# A nanobody against GTP-dependent dephospho-CoA kinase

The target, GTP-dependent dephospho-CoA kinase from Thermoprotei (possibly a single domain of it): MREPVGILIEGEDFYEVARKVSSIIREDRSWCVGDLVVKTLIDIGFVPDVAIIDGKTLREKEIDIKPIEHIYRSYGEIFKIKNPSGHINLEIIDLIKKIVEIKRKTLILVDGEEDLLSLPVIAYAPDNEYVIYGLPGRGVIVIKINSFIREKVFKILEQMIPIAYDS

The starting nanobody: QVQLQESGGGLVQPGGSLRLSCAASGSTSGIVGMGWYRQVPGKERELVATIFSGGHTNFADSARGRFTISRGNAKNTVYLQMNNLKPEDTAVYYCWSLKMDVNLTETWGQGTQVTVSS

This is the structural model for those sequences.
């Protein structure tokens, strides 16, 4: 049985977890999904190449999102998309493909749900780039994209995407 | 690990209804989707219906309009309401879950038999 290439980084100190994450990624392009993971990485001085957040968790914790927006506006691009609960659609996929071609730091602000967006990122971002997201109650997952996990994700997405286009 | 416990299968006449239930237990944090597949002996397992953490649902064409899928209040239980059942719906129905851990782990139940026969 082949093990996927992802790792789980656990710890009670979010900043120590973030430091471990940043040391694994080094200079490879990174896609970070989730409010708290993005915020924590930025707090320790690591700006993800692509950040995907919806702002809900930060608002619940009374943390201002504007400093994150300012960083990405200064370095590169900000995109806003709507993702009604649980939908994975062509607009999201097309945006990911566009971002693959952009060589600047990018922030995606999601109006809706962002927690499934790691799937289309794994499917459409290049091999050897990193995807980072939280596993609730456990820690942070770091995946180096490869053909094995991409194929697995494509099969999952095929079960989701066709219905979104017909409704 | 995630364990899935199915219930609700059985024998029903054409046009009847059944409600399948599946409860997830164990390491359920990180489950982003749950649902139902079915398998007729000698054929590949096929999608029936899925529901994801944001509420998005997906249905096979054969199930659309007759089946509904929902989650319980605690979100670790999924229900498949099957109405207007036909002999073609006879199969073993498997609960499925997707956890976005390092393996993108899919978990399958043991299956519950649904038989639609006059």
């Amino acid at each position: 049985m082949r093990e996927p290439v992802g790792i789980l980084i656990e710890g009670e100190d979010f900043y120590e977890v973030a430091r471990k994450v940043s040391s694994i990624i080094r200079e490879d392009r990174s896609w970070c999904v989730g409010d708290l993971v993005v915020k924590t990485l930025i707090d320790i001085g690591f700006v993800p190449d692509v950040a995907i957040i919806d702002g809900k968790t930060l608002r619940e914790k009374e943390i201002d999102i504007k400093p994150i927006e300012h960083i990405y506006r200064s370095y590169g691009e900000i995109f806003k998309i709507k993702n009604p609960s649980g939908h994975i659609n062509l607009e999201i996929i097309d945006l990911i493909k566009k971002i693959v071609e952009i060589k600047r730091k990018t922030l995606i602000l999601v109006d809706g749900e962002e927690d499934l967006l790691s799937l289309p990122v794994i499917a459409y971002a290049p091999d050897n780039e990193y995807v980072i997201y939280g596993l609730p109650g456990r820690g942070v997952i770091v995946i180096k994209i490869n053909s094995f996990i991409r194929e697995k994700v494509f099969k999952i997405l095929e079960q989701m995407i066709p219905i979104a286009y017909d409704s | 690990q995630v364990q899935l416990q199915e219930s609700g299968g059985g024998l029903v006449q054409p046009g009847g209804s059944l409600r399948l239930s599946c409860a997830a237990s164990g390491s359920t944090s990180g489950i982003v989707g749950m649902g139902w597949y079915r398998q007729v002996p000698g054929k590949e397992r096929e999608l029936v219906a899925t529901i994801f953490s944001g509420g998005h649902t997906n249905f096979a064409d054969s199930a659309r309009g007759r089946f509904t899928i929902s989650r319980g209040n605690a979100k670790n239980t999924v229900y498949l309401q099957m109405n207007n059942l036909k002999p073609e719906d006879t199969a073993v129905y498997y609960c499925w879950s997707l956890k976005m851990d390092v393996n993108l782990t899919e978990t399958w139940g043991q299956g519950t038999q649904v038989t639609v026969s006059s």

On the target, the site combines helical residues such as Leu116, Leu119, Ile156 and Met160 with strand residues around Leu8 and Tyr133 and several bordering loops. Numbering runs sequentially along each chain, not by an antibody scheme, and every mutation is in the binder. All structures and binding effects here come from computation, and none has been measured in a laboratory.

## CDR3 and CDR2 along the target's helices

Round 1 makes L104Q in CDR3, where the leucine packs against target Ile149 and Lys152 and forms a backbone hydrogen bond to Lys152. The mutation is predicted to diminish binding. Glutamine keeps those contacts, so the likely cost is a polar amide in greasy surroundings.

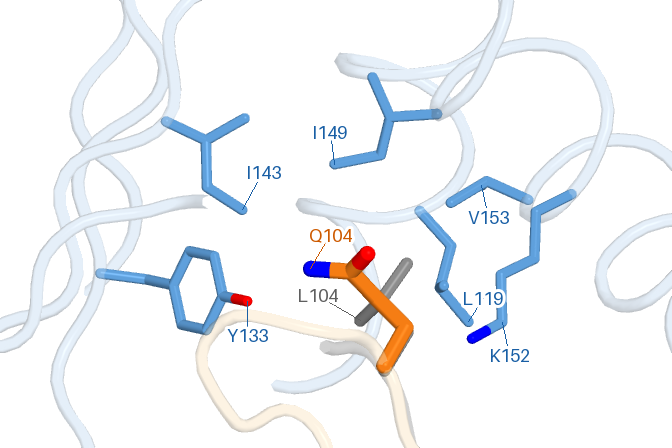
L104Q near target Ile149, Lys152 and Val153, with the old side chain gray, the new one orange and target residues blue. Throughout, dashed lines are the polar contacts of just the one model drawn; only those that persist from model to model count as bonds in the text.

Round 2 pairs F52M in CDR2 with D101V in CDR3. Phe52 rests on target Leu116 and Met160, while Asp101 only grazes target Tyr133, Leu135 and Ile141. Predicted binding drops sharply. The variant has no reliable pose, so contacts cannot tell us which mutation is responsible.

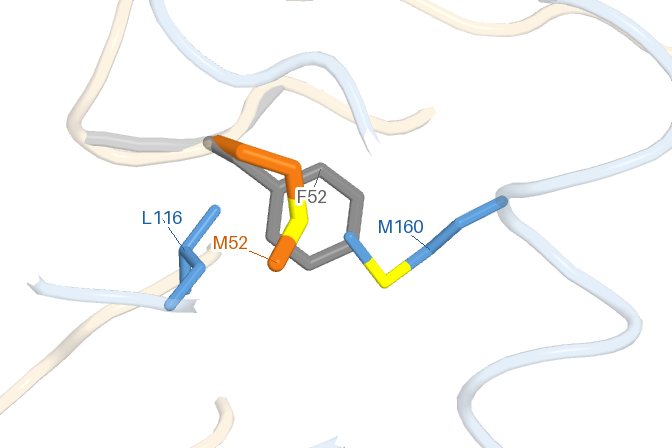
F52M beside target Leu116 and Met160, with the variant laid onto the earlier design's pose.

In round 3, G54S and G55F replace two CDR2 glycines, the first hydrogen-bonded through its backbone to target Ser85, the second scarcely reaching it. Predicted binding is essentially unchanged, and the starting design stays. Ser54 makes no lasting contact but Phe55 leans on Ser85, perhaps an even trade.

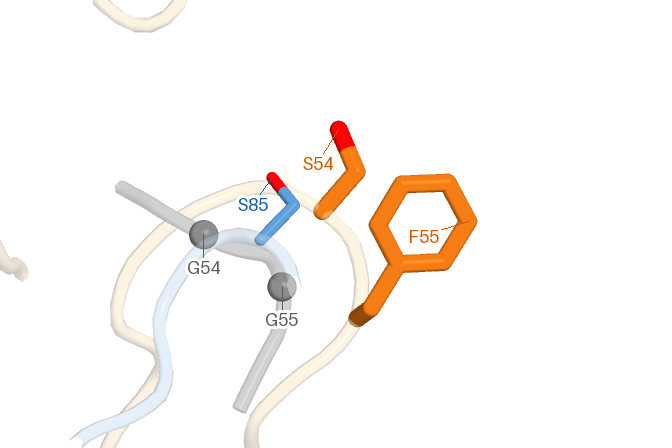
G54S and G55F near target Ser85, with the old binder laid onto the new pose.

Round 4 tries L98V and N103E in CDR3. Leu98 touches target Ile156; Asn103 lies against target Pro4, with a backbone hydrogen bond to Lys152. The pair is predicted to diminish binding. Val98 still reaches Ile156, but Glu103 loses the hydrogen bond and only brushes target Val5 and Ile149. Either that loss or the smaller side chain at 98 could be responsible.

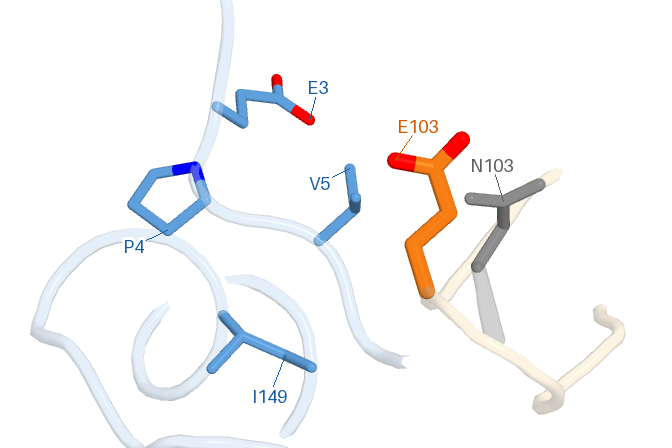
N103E among target Glu3, Pro4, Val5 and Ile149.

Round 5 combines G54A, at the glycine bonded to target Ser85, with L104Y, at the leucine against target Ile149 and Lys152. Together they are predicted to diminish binding greatly. No dependable pose emerges. Since position 54 accepted serine in round 3, I suspect the bulky tyrosine, though it is not tested alone.

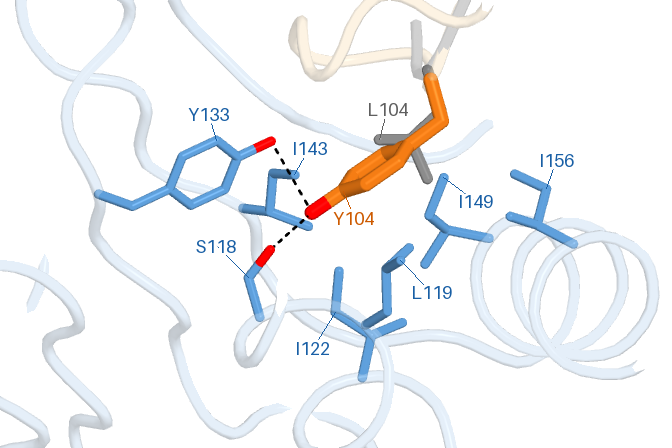
L104Y among target Leu119, Ile122, Tyr133, Ile143 and Ile149.

Round 6 makes L98F and N103D, revisiting the leucine on target Ile156 and the asparagine by target Pro4 and Lys152. This pair is predicted to boost binding, and both mutations enter the running best. Phe98 spans target Leu119 and Ile156, while Asp103 keeps the backbone bond to Lys152. The ring plausibly covers more hydrophobic surface, although the credit cannot yet be divided.

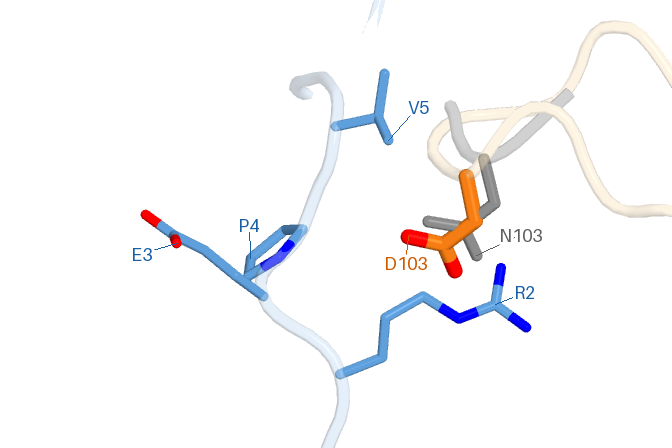
N103D beside target Arg2, Glu3, Pro4 and Val5.

## The surface around target Tyr133 and Pro136

Round 7 tests M100F alone. Met100, in CDR3, packs against target Leu119 and Tyr133 and forms a backbone hydrogen bond to Tyr133. The result is a large predicted loss of binding. Phe100 adds contact with target Leu116 but gives up the hydrogen bond, and binder Ser29 and Val102 lose their bonds to target Pro136 and Val5. A rigid ring probably displaces the loop where flexible methionine fits.

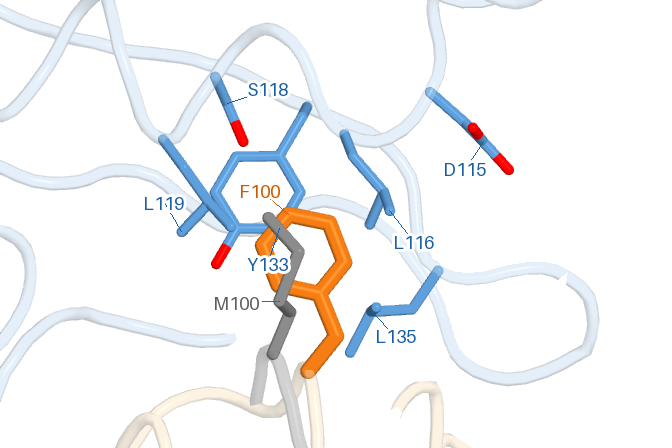
M100F among target Leu116, Leu119, Tyr133 and Leu135.

Round 8 again replaces the methionine on target Leu119 and Tyr133 with M100F, adding V32L at a CDR1 valine that touches target Leu116. This too is predicted to diminish binding, though less severely. Leu32 reaches target Met160 as well as Leu116, which may compensate in part, but Phe100 still lacks the bond to Tyr133.

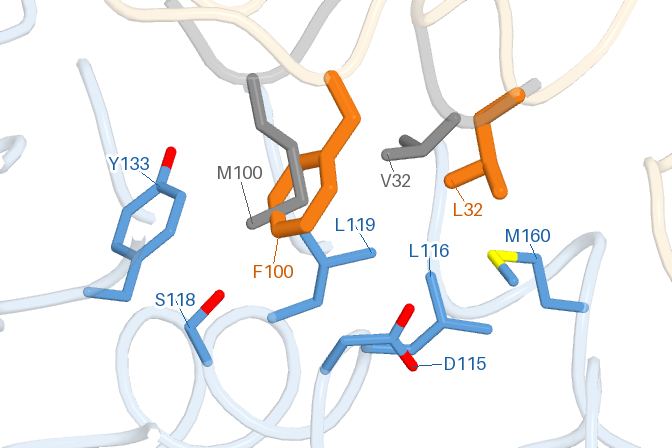
M100F and V32L near target Leu116, Leu119, Tyr133 and Met160.

Round 9 brings S29Y and L104W. Ser29, in CDR1, hydrogen-bonds to the backbone of target Pro136, and Leu104 now rests on target Val5. Predicted binding falls steeply. With no trustworthy pose, crowding by either large ring is only a guess.

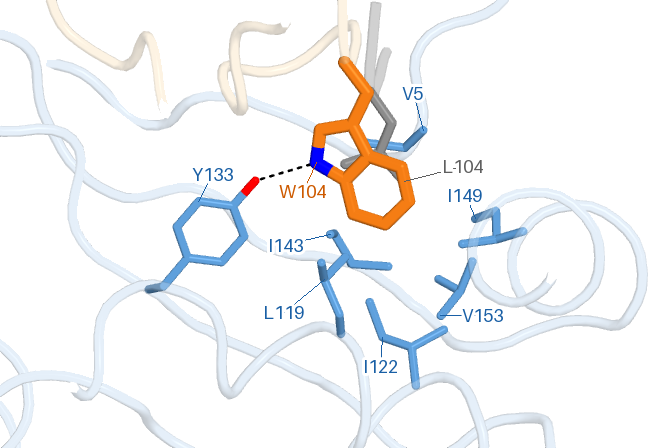
L104W among target Val5, Leu119, Tyr133, Ile149 and Val153.

In round 10, S29F replaces the serine bonded to target Pro136, and F98L removes the ring spanning target Leu119 and Ile156. The combination is predicted to diminish binding. Phe29 settles on target Leu135 and Arg138, while Leu98 reaches only Ile156. That fits a useful role for the ring at 98, though S29F may contribute to the loss.

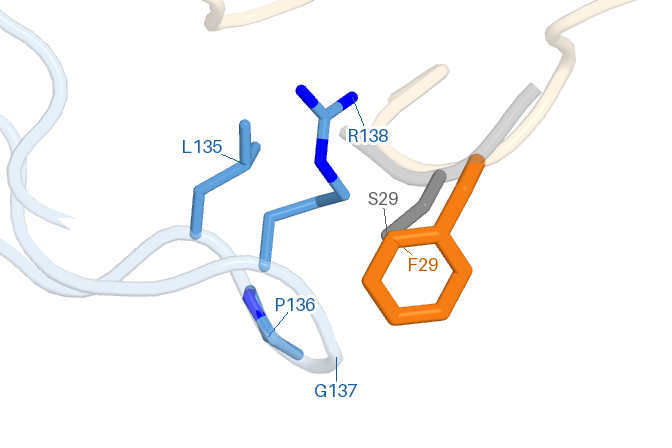
S29F beside target Leu135, Pro136, Gly137 and Arg138.

Round 11 joins V32I, at the valine on target Leu116, with L104Y, at the leucine on target Val5. Binding is predicted to diminish greatly. Ile32 keeps its contact, and Tyr104 buries itself among target Leu119, Ile122, Tyr133, Ile143, Ile149 and Val153, hydrogen-bonding to Tyr133. However, binder Phe98 loses Leu119 and binder Met100 loses its bond to Tyr133. The tyrosine seems to gain its place at its neighbours' expense.

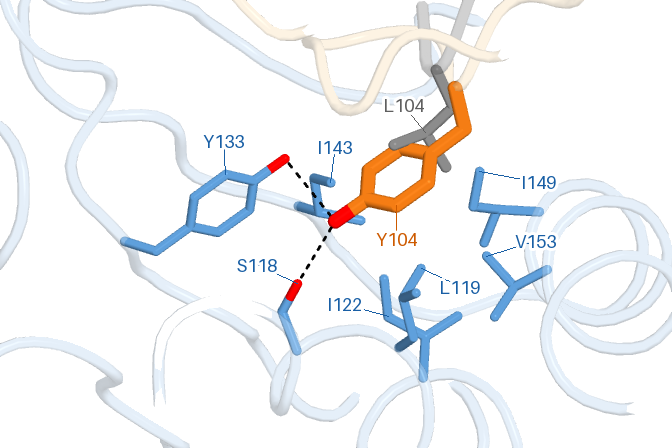
L104Y surrounded by target Leu119, Ile122, Tyr133, Ile143, Ile149 and Val153.

Round 12 introduces G30W, at a CDR1 glycine that just brushes target Leu135, and F98I, at the ring on target Leu119 and Ile156. A steep decline in binding is predicted. Trp30 covers target Leu8, Leu135, Arg138 and Ile141, but Ile98 misses Leu119 and binder Ser29 loses its bond to Pro136. The new packing apparently cannot repay what the pair disturbs.

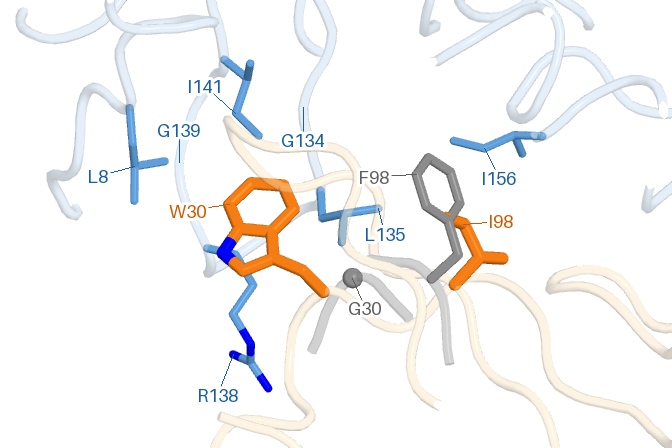
G30W and F98I with target Leu8, Leu135, Arg138, Ile141 and Ile156.

## The rims at target Gln159, Pro136 and Gly86

Round 13 makes N58L at a CDR2 asparagine lying against target Gln159. It is predicted to diminish binding. Leu58 shifts to target Met160, and binder Phe52 loses touch with target Ile156 and Gln159. This edge may suit an amide, which can pair with exposed backbone as leucine cannot.

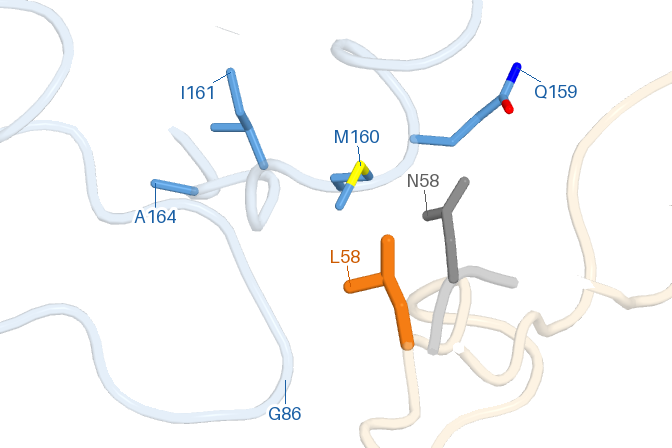
N58L near target Gly86, Gln159, Met160 and Ile161.

Round 14 tests S29L alone, at the serine bonded to the backbone of target Pro136. Predicted binding holds about level, and the serine stays. Leu29 packs against the proline instead, suggesting that the hydrogen bond is replaceable and does not by itself explain the earlier losses.

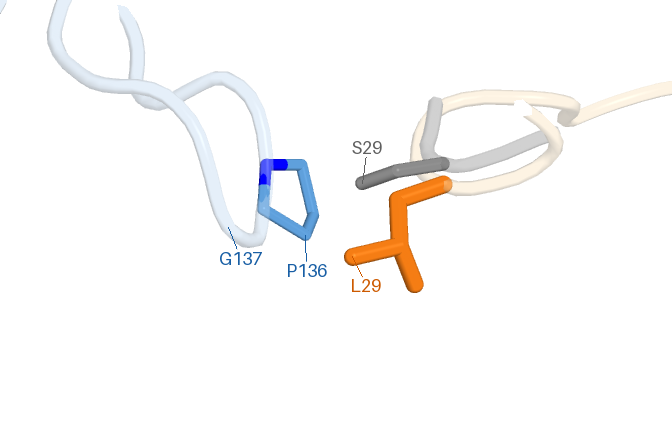
S29L beside target Pro136 and Gly137.

Round 15 changes CDR2 with F52T and H56G. Phe52 lies on target Ile156, Gln159 and Met160; His56 packs on target Gly86, His87 and Met160 and hydrogen-bonds to the backbone of Gly86 and Gln159. The pair is predicted to boost binding, and both join the running best. Thr52 now packs on Gly86 and bonds to its backbone, while Gly56 makes only fleeting contact. Binder Thr50 gains a bond to the Gln159 backbone, and binder Trp96 reaches Met160. Removing two rings probably lets this face sit closer.

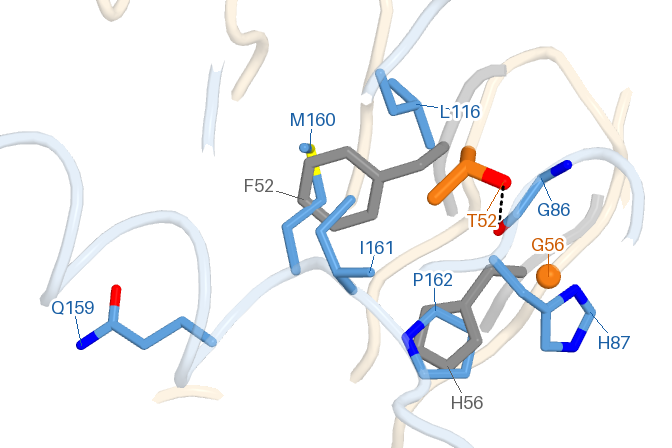
F52T and H56G near target Gly86, His87, Leu116, Gln159 and Met160.

Round 16 makes T50N. This CDR2 threonine packs on target Met160 and hydrogen-bonds to the backbone of Gln159 and Met160. The mutation is predicted to boost binding and is carried forward. Asn50 keeps only the Met160 bond, but binder Tyr37 now bonds to the Gln159 backbone, binder Leu47 meets target Pro162 and binder Thr52 reaches target Leu116. The benefit seems to come from how the neighbours settle.

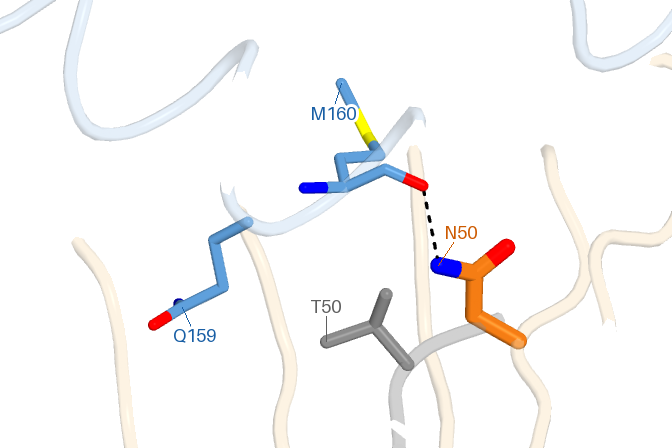
T50N beside target Gln159 and Met160.

Round 17 applies T52F and G56H. Thr52 currently packs on target Gly86 and Leu116 and hydrogen-bonds to Glu113, while Gly56 skims target Ser85 and Gly86. Restoring the rings is predicted to diminish binding, so neither is kept. Phe52 lies on Leu116 and Met160, and His56 on Ser85 and His87, but binder Gly54 and Asn58 lose their bonds to target Glu113 and Gly86. Bulk here again appears to obstruct polar pairing.

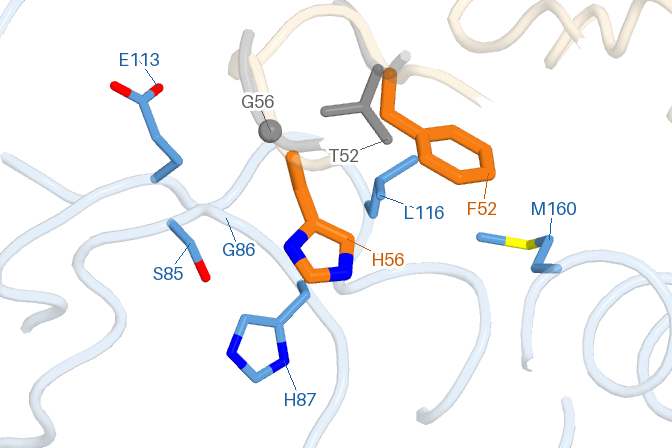
T52F and G56H among target Ser85, Gly86, His87, Glu113, Leu116 and Met160.

## What the target wants

The best design overall comes from round 16 and carries T50N, F52T, H56G, L98F and N103D. It has a confidently modelled interface and is predicted to bind far better than the start.

Its sequence: QVQLQESGGGLVQPGGSLRLSCAASGSTSGIVGMGWYRQVPGKERELVANITSGGGTNFADSARGRFTISRGNAKNTVYLQMNNLKPEDTAVYYCWSFKMDVDLTETWGQGTQVTVSS

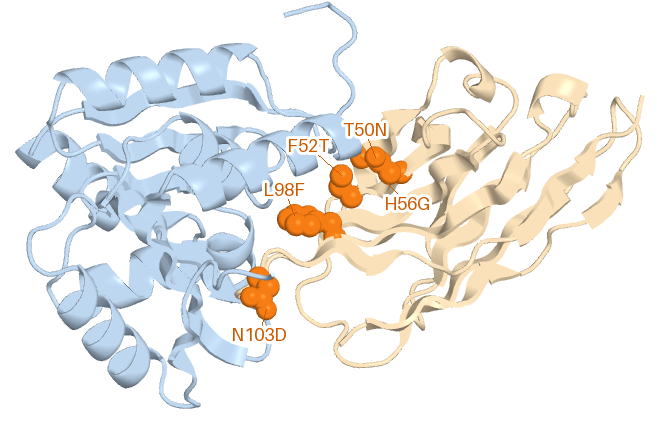
The final complex, with the target pale blue, the binder pale orange and side chains that differ from the start as orange spheres.

The predictions favor a closely fitted, hydrophobic CDR3: phenylalanine at 98 across target Leu119, Ile156 and Met160, flexible methionine at 100 on Tyr133, and leucine at 104 by Val5 and Lys152. Binder Val102 lies along target residues 5 to 8, and binder Asp103 keeps a backbone bond to Lys152.

In CDR2 they favor small or polar residues. Threonine at 52 together with glycine at 56 suits the region of target Gly86 and Glu113, while asparagines at 50 and 58 bond to the target backbone at Met160. Framework Tyr37, Leu47 and Trp108 support this side at target Gln159 and Pro162. Position 29 accepts serine or leucine.

The predictions argue against phenylalanine at 100, glutamine at 104, leucine at 58 and the paired rings at 52 and 56. Aromatics at 104 and smaller side chains at 98 also fare poorly, though they are only tested alongside other mutations. Added packing tends to fail here when it unseats neighbouring contacts.